# Fitting a minibinder to a carboxymuconolactone decarboxylase-like protein

How can a small protein cover an oily patch while satisfying the charges around it? That is the problem posed by this site on a carboxymuconolactone decarboxylase-like domain-containing protein, where aromatic rings and methionines lie beside acidic and basic side chains and loop backbone. The binder has 64 residues and presents two helices joined by a loop. All structures and outcomes here come from a computational model, so they are plausible but have not been checked by measurement.

Target sequence: MTTTDKTPETPQSAHDHGPRMRLANLAPEFYKAMVGLDAAASKGLDPTLVDLIKIRASQINHCAFCVHMHTRDARKVGETEERINLLSAWEEASGFFTEKERAALALTEAVTVLTDGFVPDEVYQRAAAHFEEAELAQVIAAIIAINAWNRIGVSTRMVPGKA

Starting binder: QNFIEQALRQFDQRKEIFFYQMDEDNEGYEEMQEFMKEIYVELIEELEEEEEEEEDEEDEEEEQ

Every mutation is in the binder, and each candidate is built from, and compared with, the best design so far.

## The first helix and its surroundings

What happens with Arg14Trp and Ile17Met, both in the first helix?

Prediction: the modelled interaction gets stronger, and this becomes the best design so far. Arg14 forms a salt bridge with target Asp38 but sits near the like charge of Lys54. Trp14 hydrogen-bonds to Asp38 and lies against target Val35 and Ala39. Met17 keeps isoleucine's contacts with target Met69, Trp149 and Met158, trading Tyr31 for Phe65. Less repulsion and better nonpolar packing may both help, though their shares cannot be separated.

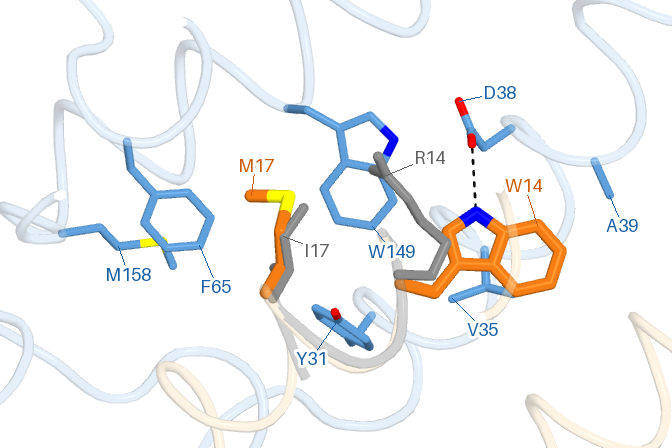
Arg14Trp and Ile17Met near target Val35, Asp38 and Phe65, with old side chains gray, new ones orange and target residues blue. Throughout, dashed lines are the polar contacts of just the one model drawn; the text counts only contacts that most of the models share.

How do Gln13Ser and Met17Ile fare?

Prediction: predicted binding is much weaker, and the model cannot place the binder reliably. Gln13 hydrogen-bonds to target Lys54 and Asp73, a reach serine probably lacks. Isoleucine is compatible with docking in the starting design, so suspicion leans toward Ser13.

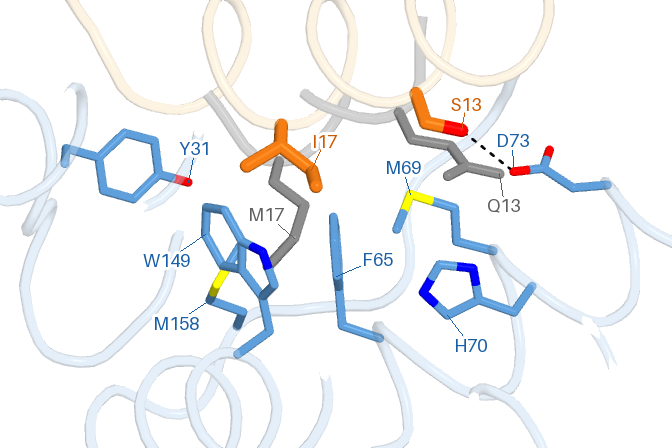
Met17Ile and Gln13Ser near target Met69, Asp73 and Trp149.

What about Glu16Phe, with Met22Arg in the loop?

Prediction: this candidate comes out far behind, without a dependable docked structure. Phenylalanine cannot keep Glu16's salt bridge to target Arg72, and arginine puts a charge where Met22 rests against target Ala24 and Asn25. Either could be responsible.

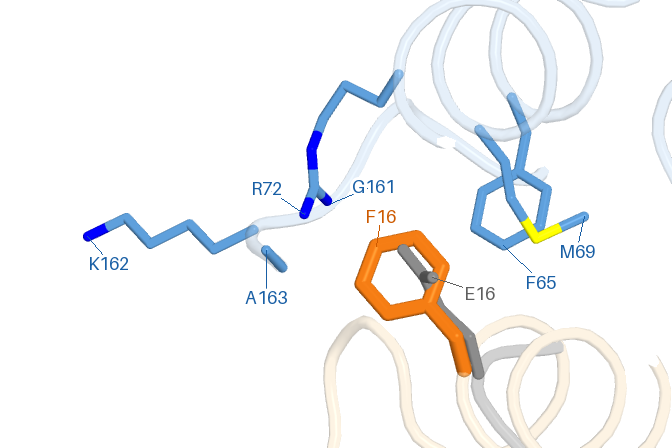
Glu16Phe near target Phe65, Met69 and Arg72.

What follows from Gln21Leu, closing the first helix, and Glu46Thr in the second?

Prediction: predicted affinity increases, and both mutations are carried forward. Leu21 gives up glutamine's hydrogen bond to target Thr156 but still nestles against Ala24, Tyr31 and Met158, with its backbone bonded to that of target residues 23 to 25. Thr46 loses the salt bridge to target Lys43. Leucine's match to its mostly nonpolar surroundings is a plausible, unisolated explanation.

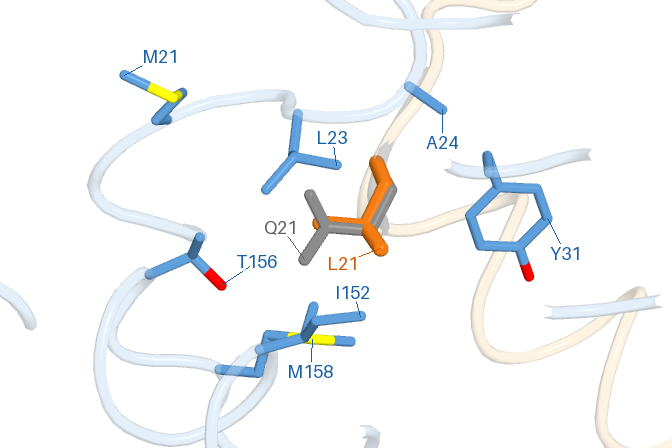
Gln21Leu among target Ala24, Tyr31, Thr156 and Met158.

Do Arg9Lys and Asp12Arg, earlier in the first helix, make a difference?

Prediction: the modelled interaction is about the same, so neither is kept. Lys9 preserves the salt bridge to target Asp51 and touches Asp73 instead of Val77. Position 12 has no lasting contact with either charge.

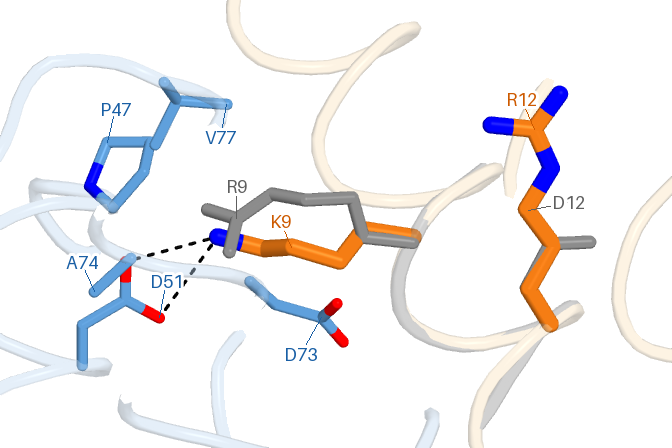
Arg9Lys and Asp12Arg near target Asp51, Asp73 and Val77.

## Where the helices and loop meet the target

What do Phe18Ala and Ile39Val, one in each helix, do?

Prediction: predicted affinity decreases sharply. Phe18 leans on target Ala24 and Tyr31, which alanine only grazes, and Val39 loses isoleucine's contact with target Val35. Trimming both probably leaves this nonpolar surface poorly covered.

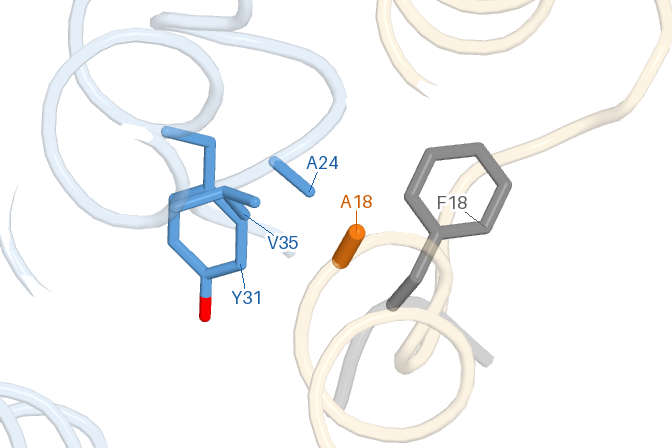
Phe18Ala near target Ala24, Tyr31 and Val35.

How does Glu16Phe fare alongside the loop mutation Asp23Tyr?

Prediction: the modelled interaction gets much weaker, and no convincing binding arrangement emerges. The mutations remove the acids that pair with target Arg72 and Arg22, respectively. Phe16 now appears in two poor candidates, but each has a second mutation that could be to blame.

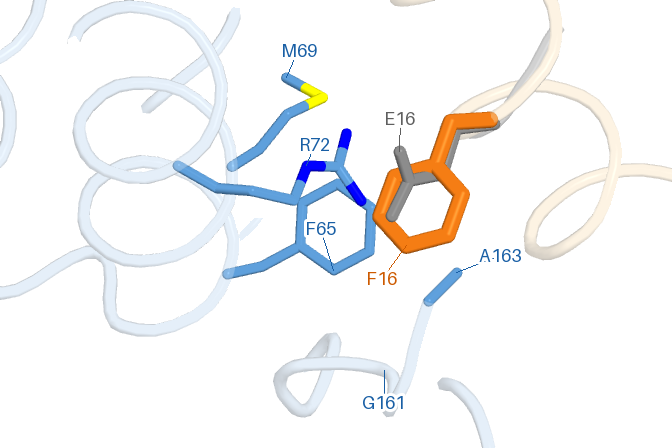
Glu16Phe beside target Phe65, Met69 and Arg72.

What is the effect of Gln6Val and Tyr20Ala in the first helix?

Prediction: the pair falls far behind in the prediction. Val6 hardly reaches target Pro47, which Gln6 touches. Tyr20 lies against target Phe65, Met158, Lys162 and Ala163 and hydrogen-bonds to the Gly161 backbone, while alanine keeps only Phe65. That larger loss looks the likelier cause.

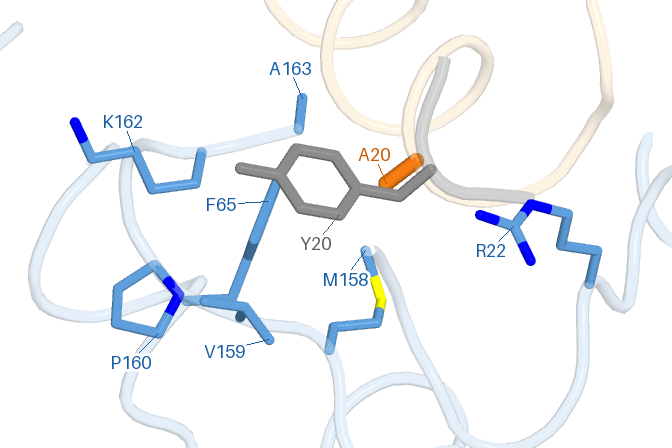
Tyr20Ala near target Phe65, Met158, Lys162 and Ala163.

And the neighboring mutations Glu16Tyr and Met17Phe?

Prediction: predicted binding is essentially unchanged, and the pair is set aside. Tyr16 loses the salt bridge to target Arg72 but contacts Phe65 and Met69, while Phe17 adds Tyr31 and Cys66 to methionine's partners. Extra packing may offset the lost charge pair. Position 16 can therefore hold a ring, at least in this combination.

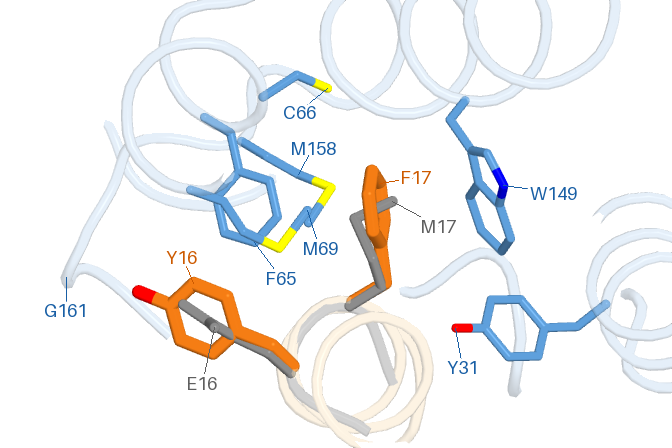
Met17Phe and Glu16Tyr near target Tyr31, Phe65, Cys66 and Met69.

What comes of Phe35Leu and Leu43Tyr in the second helix?

Prediction: predicted binding is far weaker. Phe35 spans target Lys32 and Val35, whereas leucine reaches only Lys32. Tyr43 makes little of the contact that leucine has with target Lys43. Poorer seating of this helix is a reasonable inference, though either mutation could cause it.

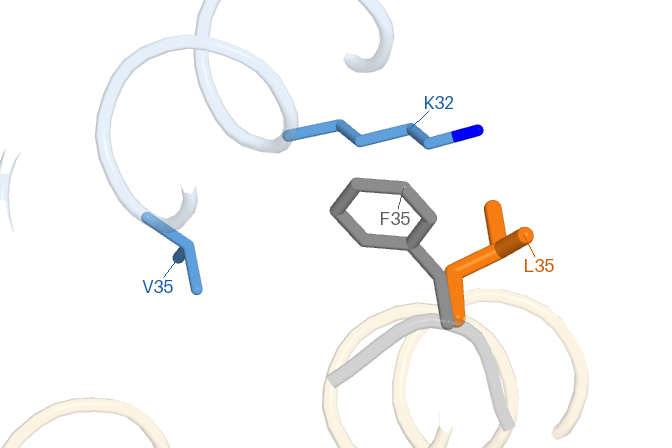
Phe35Leu beside target Lys32 and Val35.

## Along the first helix and into the loop

What does Arg9Lys do alone?

Prediction: predicted affinity stays about level, and Arg9 remains. The salt bridge to target Asp51 again survives, suggesting that either positive side chain can serve here.

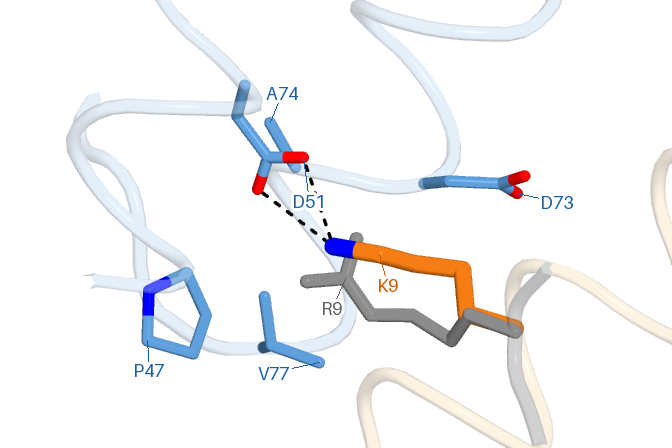
Arg9Lys near target Asp51, Asp73 and Val77.

What does Tyr20Ala do alone?

Prediction: the modelled interaction gets much weaker. Alanine retains contact with target Phe65 and a backbone hydrogen bond to Arg22, but loses Met158, Gly161, Lys162 and Ala163. This mutation suffices for a large loss, probably because a methyl group cannot replace the ring and hydroxyl that engage the target's C-terminal loop.

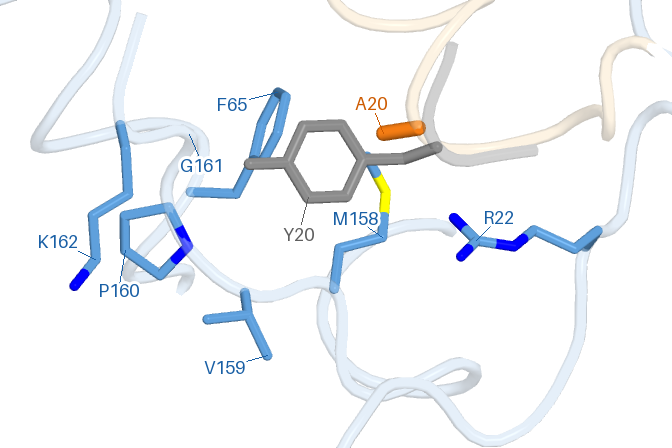
Tyr20Ala near target Phe65, Met158, Gly161 and Lys162.

What if Tyr20Ala is combined with Asn26Asp in the loop?

Prediction: the candidate comes out well behind. Asp26 hydrogen-bonds to target Asn25, which Asn26 only brushes, but binder Asp23 loses a hydrogen bond to that same residue. Nothing appears to make up for the missing tyrosine.

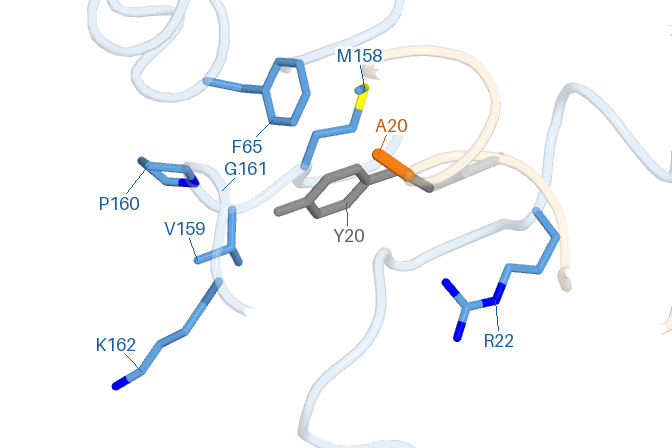
Tyr20Ala facing target Arg22, Phe65 and Met158.

How do Leu21Phe and Ile39Leu compare?

Prediction: predicted affinity decreases greatly, and the binder's placement becomes uncertain. Phenylalanine may be too bulky for Leu21's niche between target Ala24, Tyr31 and Met158. Leucine's different branching could also disturb Ile39's fit against target Val35. Without a reliable structure, both ideas remain conjecture.

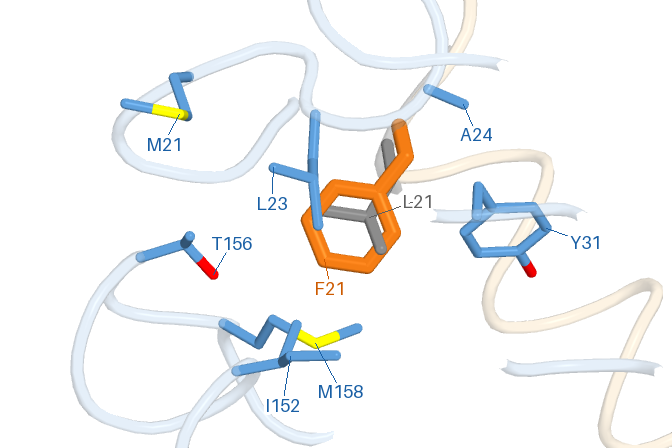
Leu21Phe among target Ala24, Tyr31, Ile152 and Met158.

What happens with Gln10Lys in the first helix?

Prediction: predicted binding is stronger, giving a new best design so far. Like glutamine, Lys10 hydrogen-bonds to target Ser42 and the Asp38 backbone. It adds a bond to the Ala41 backbone and a salt bridge with Asp38. The gain belongs to this mutation, probably because it supplies the positive partner Asp38 has lacked since Arg14 was replaced.

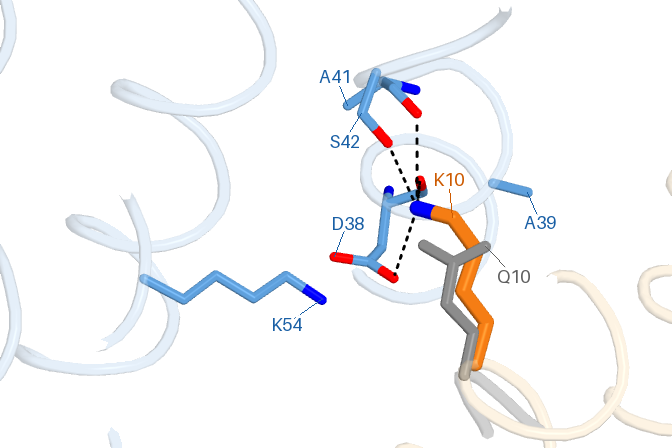
Gln10Lys near target Asp38, Ala41 and Ser42.

Where do Trp14Leu and Glu16Gly lead?

Prediction: this pair lands far behind, with no trustworthy model of the complex. Leucine has neither tryptophan's breadth across target Val35 and Ala39 nor a side-chain donor for Asp38. Glycine abandons target Phe65, Met69 and Arg72, and tends to destabilize helices. Both could contribute.

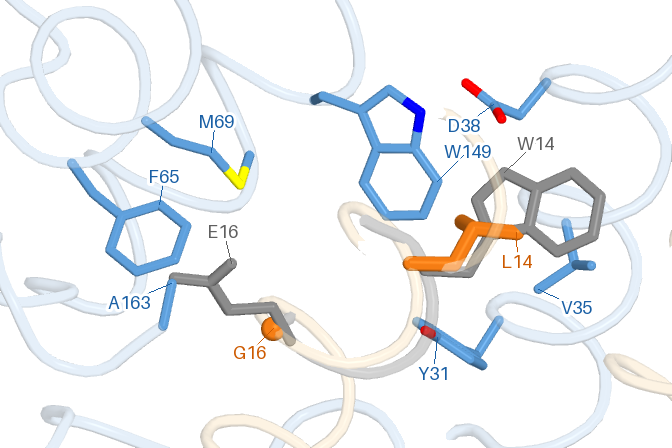
Trp14Leu and Glu16Gly near target Val35, Asp38, Phe65 and Met69.

What about Asp12Arg with Asp23Gly in the loop?

Prediction: predicted affinity decreases. Gly23 loses aspartate's salt bridge to target Arg22 and its hydrogen bonds to Asn25. Arg12 still has no persistent partner and appeared earlier in a neutral candidate, so the loop mutation is the likelier cause.

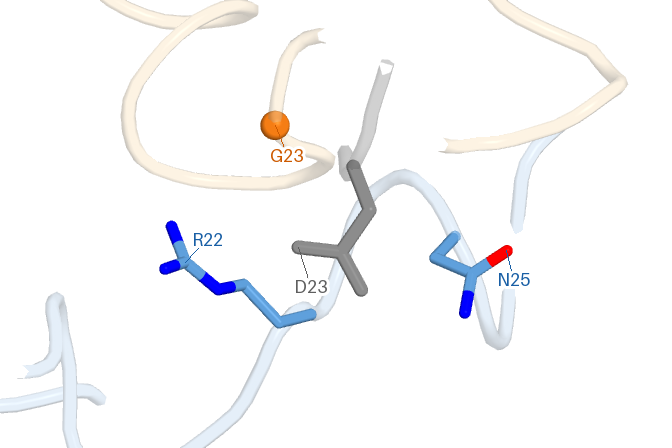
Asp23Gly beside target Arg22 and Asn25.

And Asp12Arg with Gln33Leu in the second helix?

Prediction: the modelled interaction holds roughly steady, and neither is adopted. Neither position engages the target consistently, before or after, which probably explains why such different chemistry has so little effect.

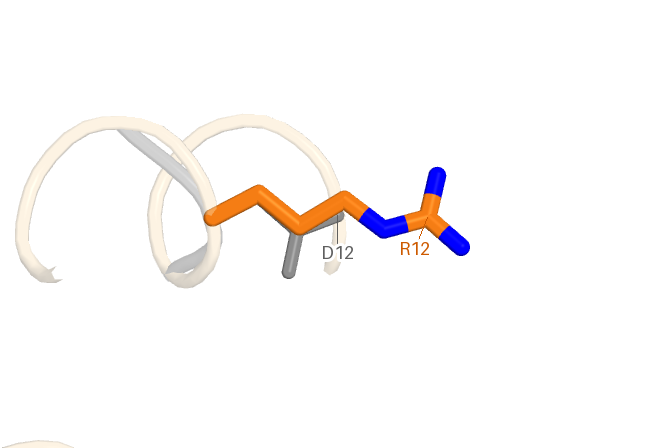
Asp12Arg, with no target residue close enough to be drawn.

What results from Arg9Lys and Phe19Ala in the first helix?

Prediction: the candidate comes out about even and is not kept. Lys9 maintains the salt bridge to target Asp51. Phe19 only skims target Arg22 and Ala163, as does alanine, so this ring seems to contribute little.

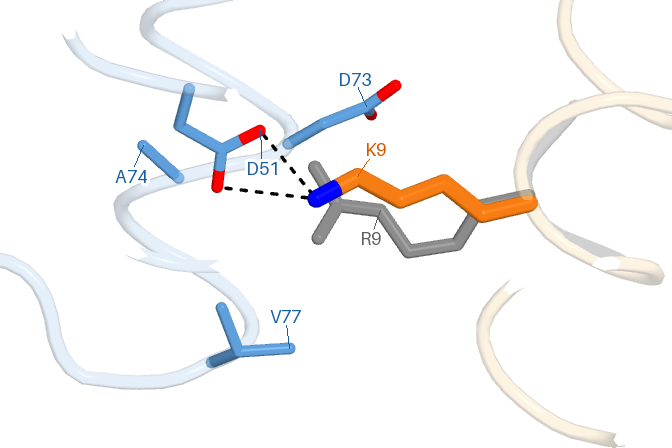
Arg9Lys beside target Asp51, Asp73 and Val77.

## The whole interface

The best design overall carries Gln10Lys, Arg14Trp, Ile17Met, Gln21Leu and Glu46Thr. Its predicted binding is far stronger than that of the start, and the model is confident in its interface.

Final binder: QNFIEQALRKFDQWKEMFFYLMDEDNEGYEEMQEFMKEIYVELIETLEEEEEEEEDEEDEEEEQ

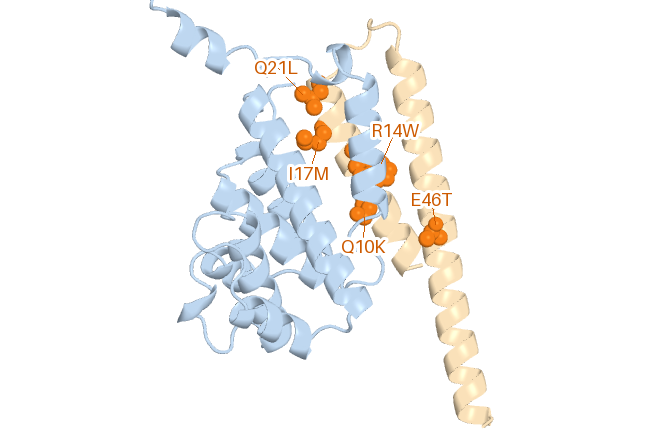
The final complex, with the target pale blue, the binder pale orange and side chains that differ from the start as orange spheres.

The predictions favor a first helix with a well-fitted nonpolar face: Trp14 over target Val35 and Ala39, Met17 against Met69 and Trp149, Phe18 on Tyr31, and Leu21 beside Ala24 and Met158. Tyr20, reaching the target's C-terminal loop, has the clearest individual support. From the second helix, Phe35 and Ile39 cover target Val35, although the evidence for them comes from paired mutations.

Around that core, the predictions favor complementary polar groups: lysine at 10 for target Asp38, arginine or lysine at 9 for Asp51, glutamine at 13 for Lys54 and Asp73, and aspartate at 23 for Arg22. Glu16 pairs with target Arg72, though Tyr16 with Phe17 does about as well. Binder positions 12, 19 and 33 appear tolerant.

Above all, the predictions argue against cutting Tyr20 down to alanine. More tentatively, they discourage shrinking binder residues 13, 14, 18, 35 or 39, putting phenylalanine or glycine at 16, enlarging Leu21, or removing the acid at 23.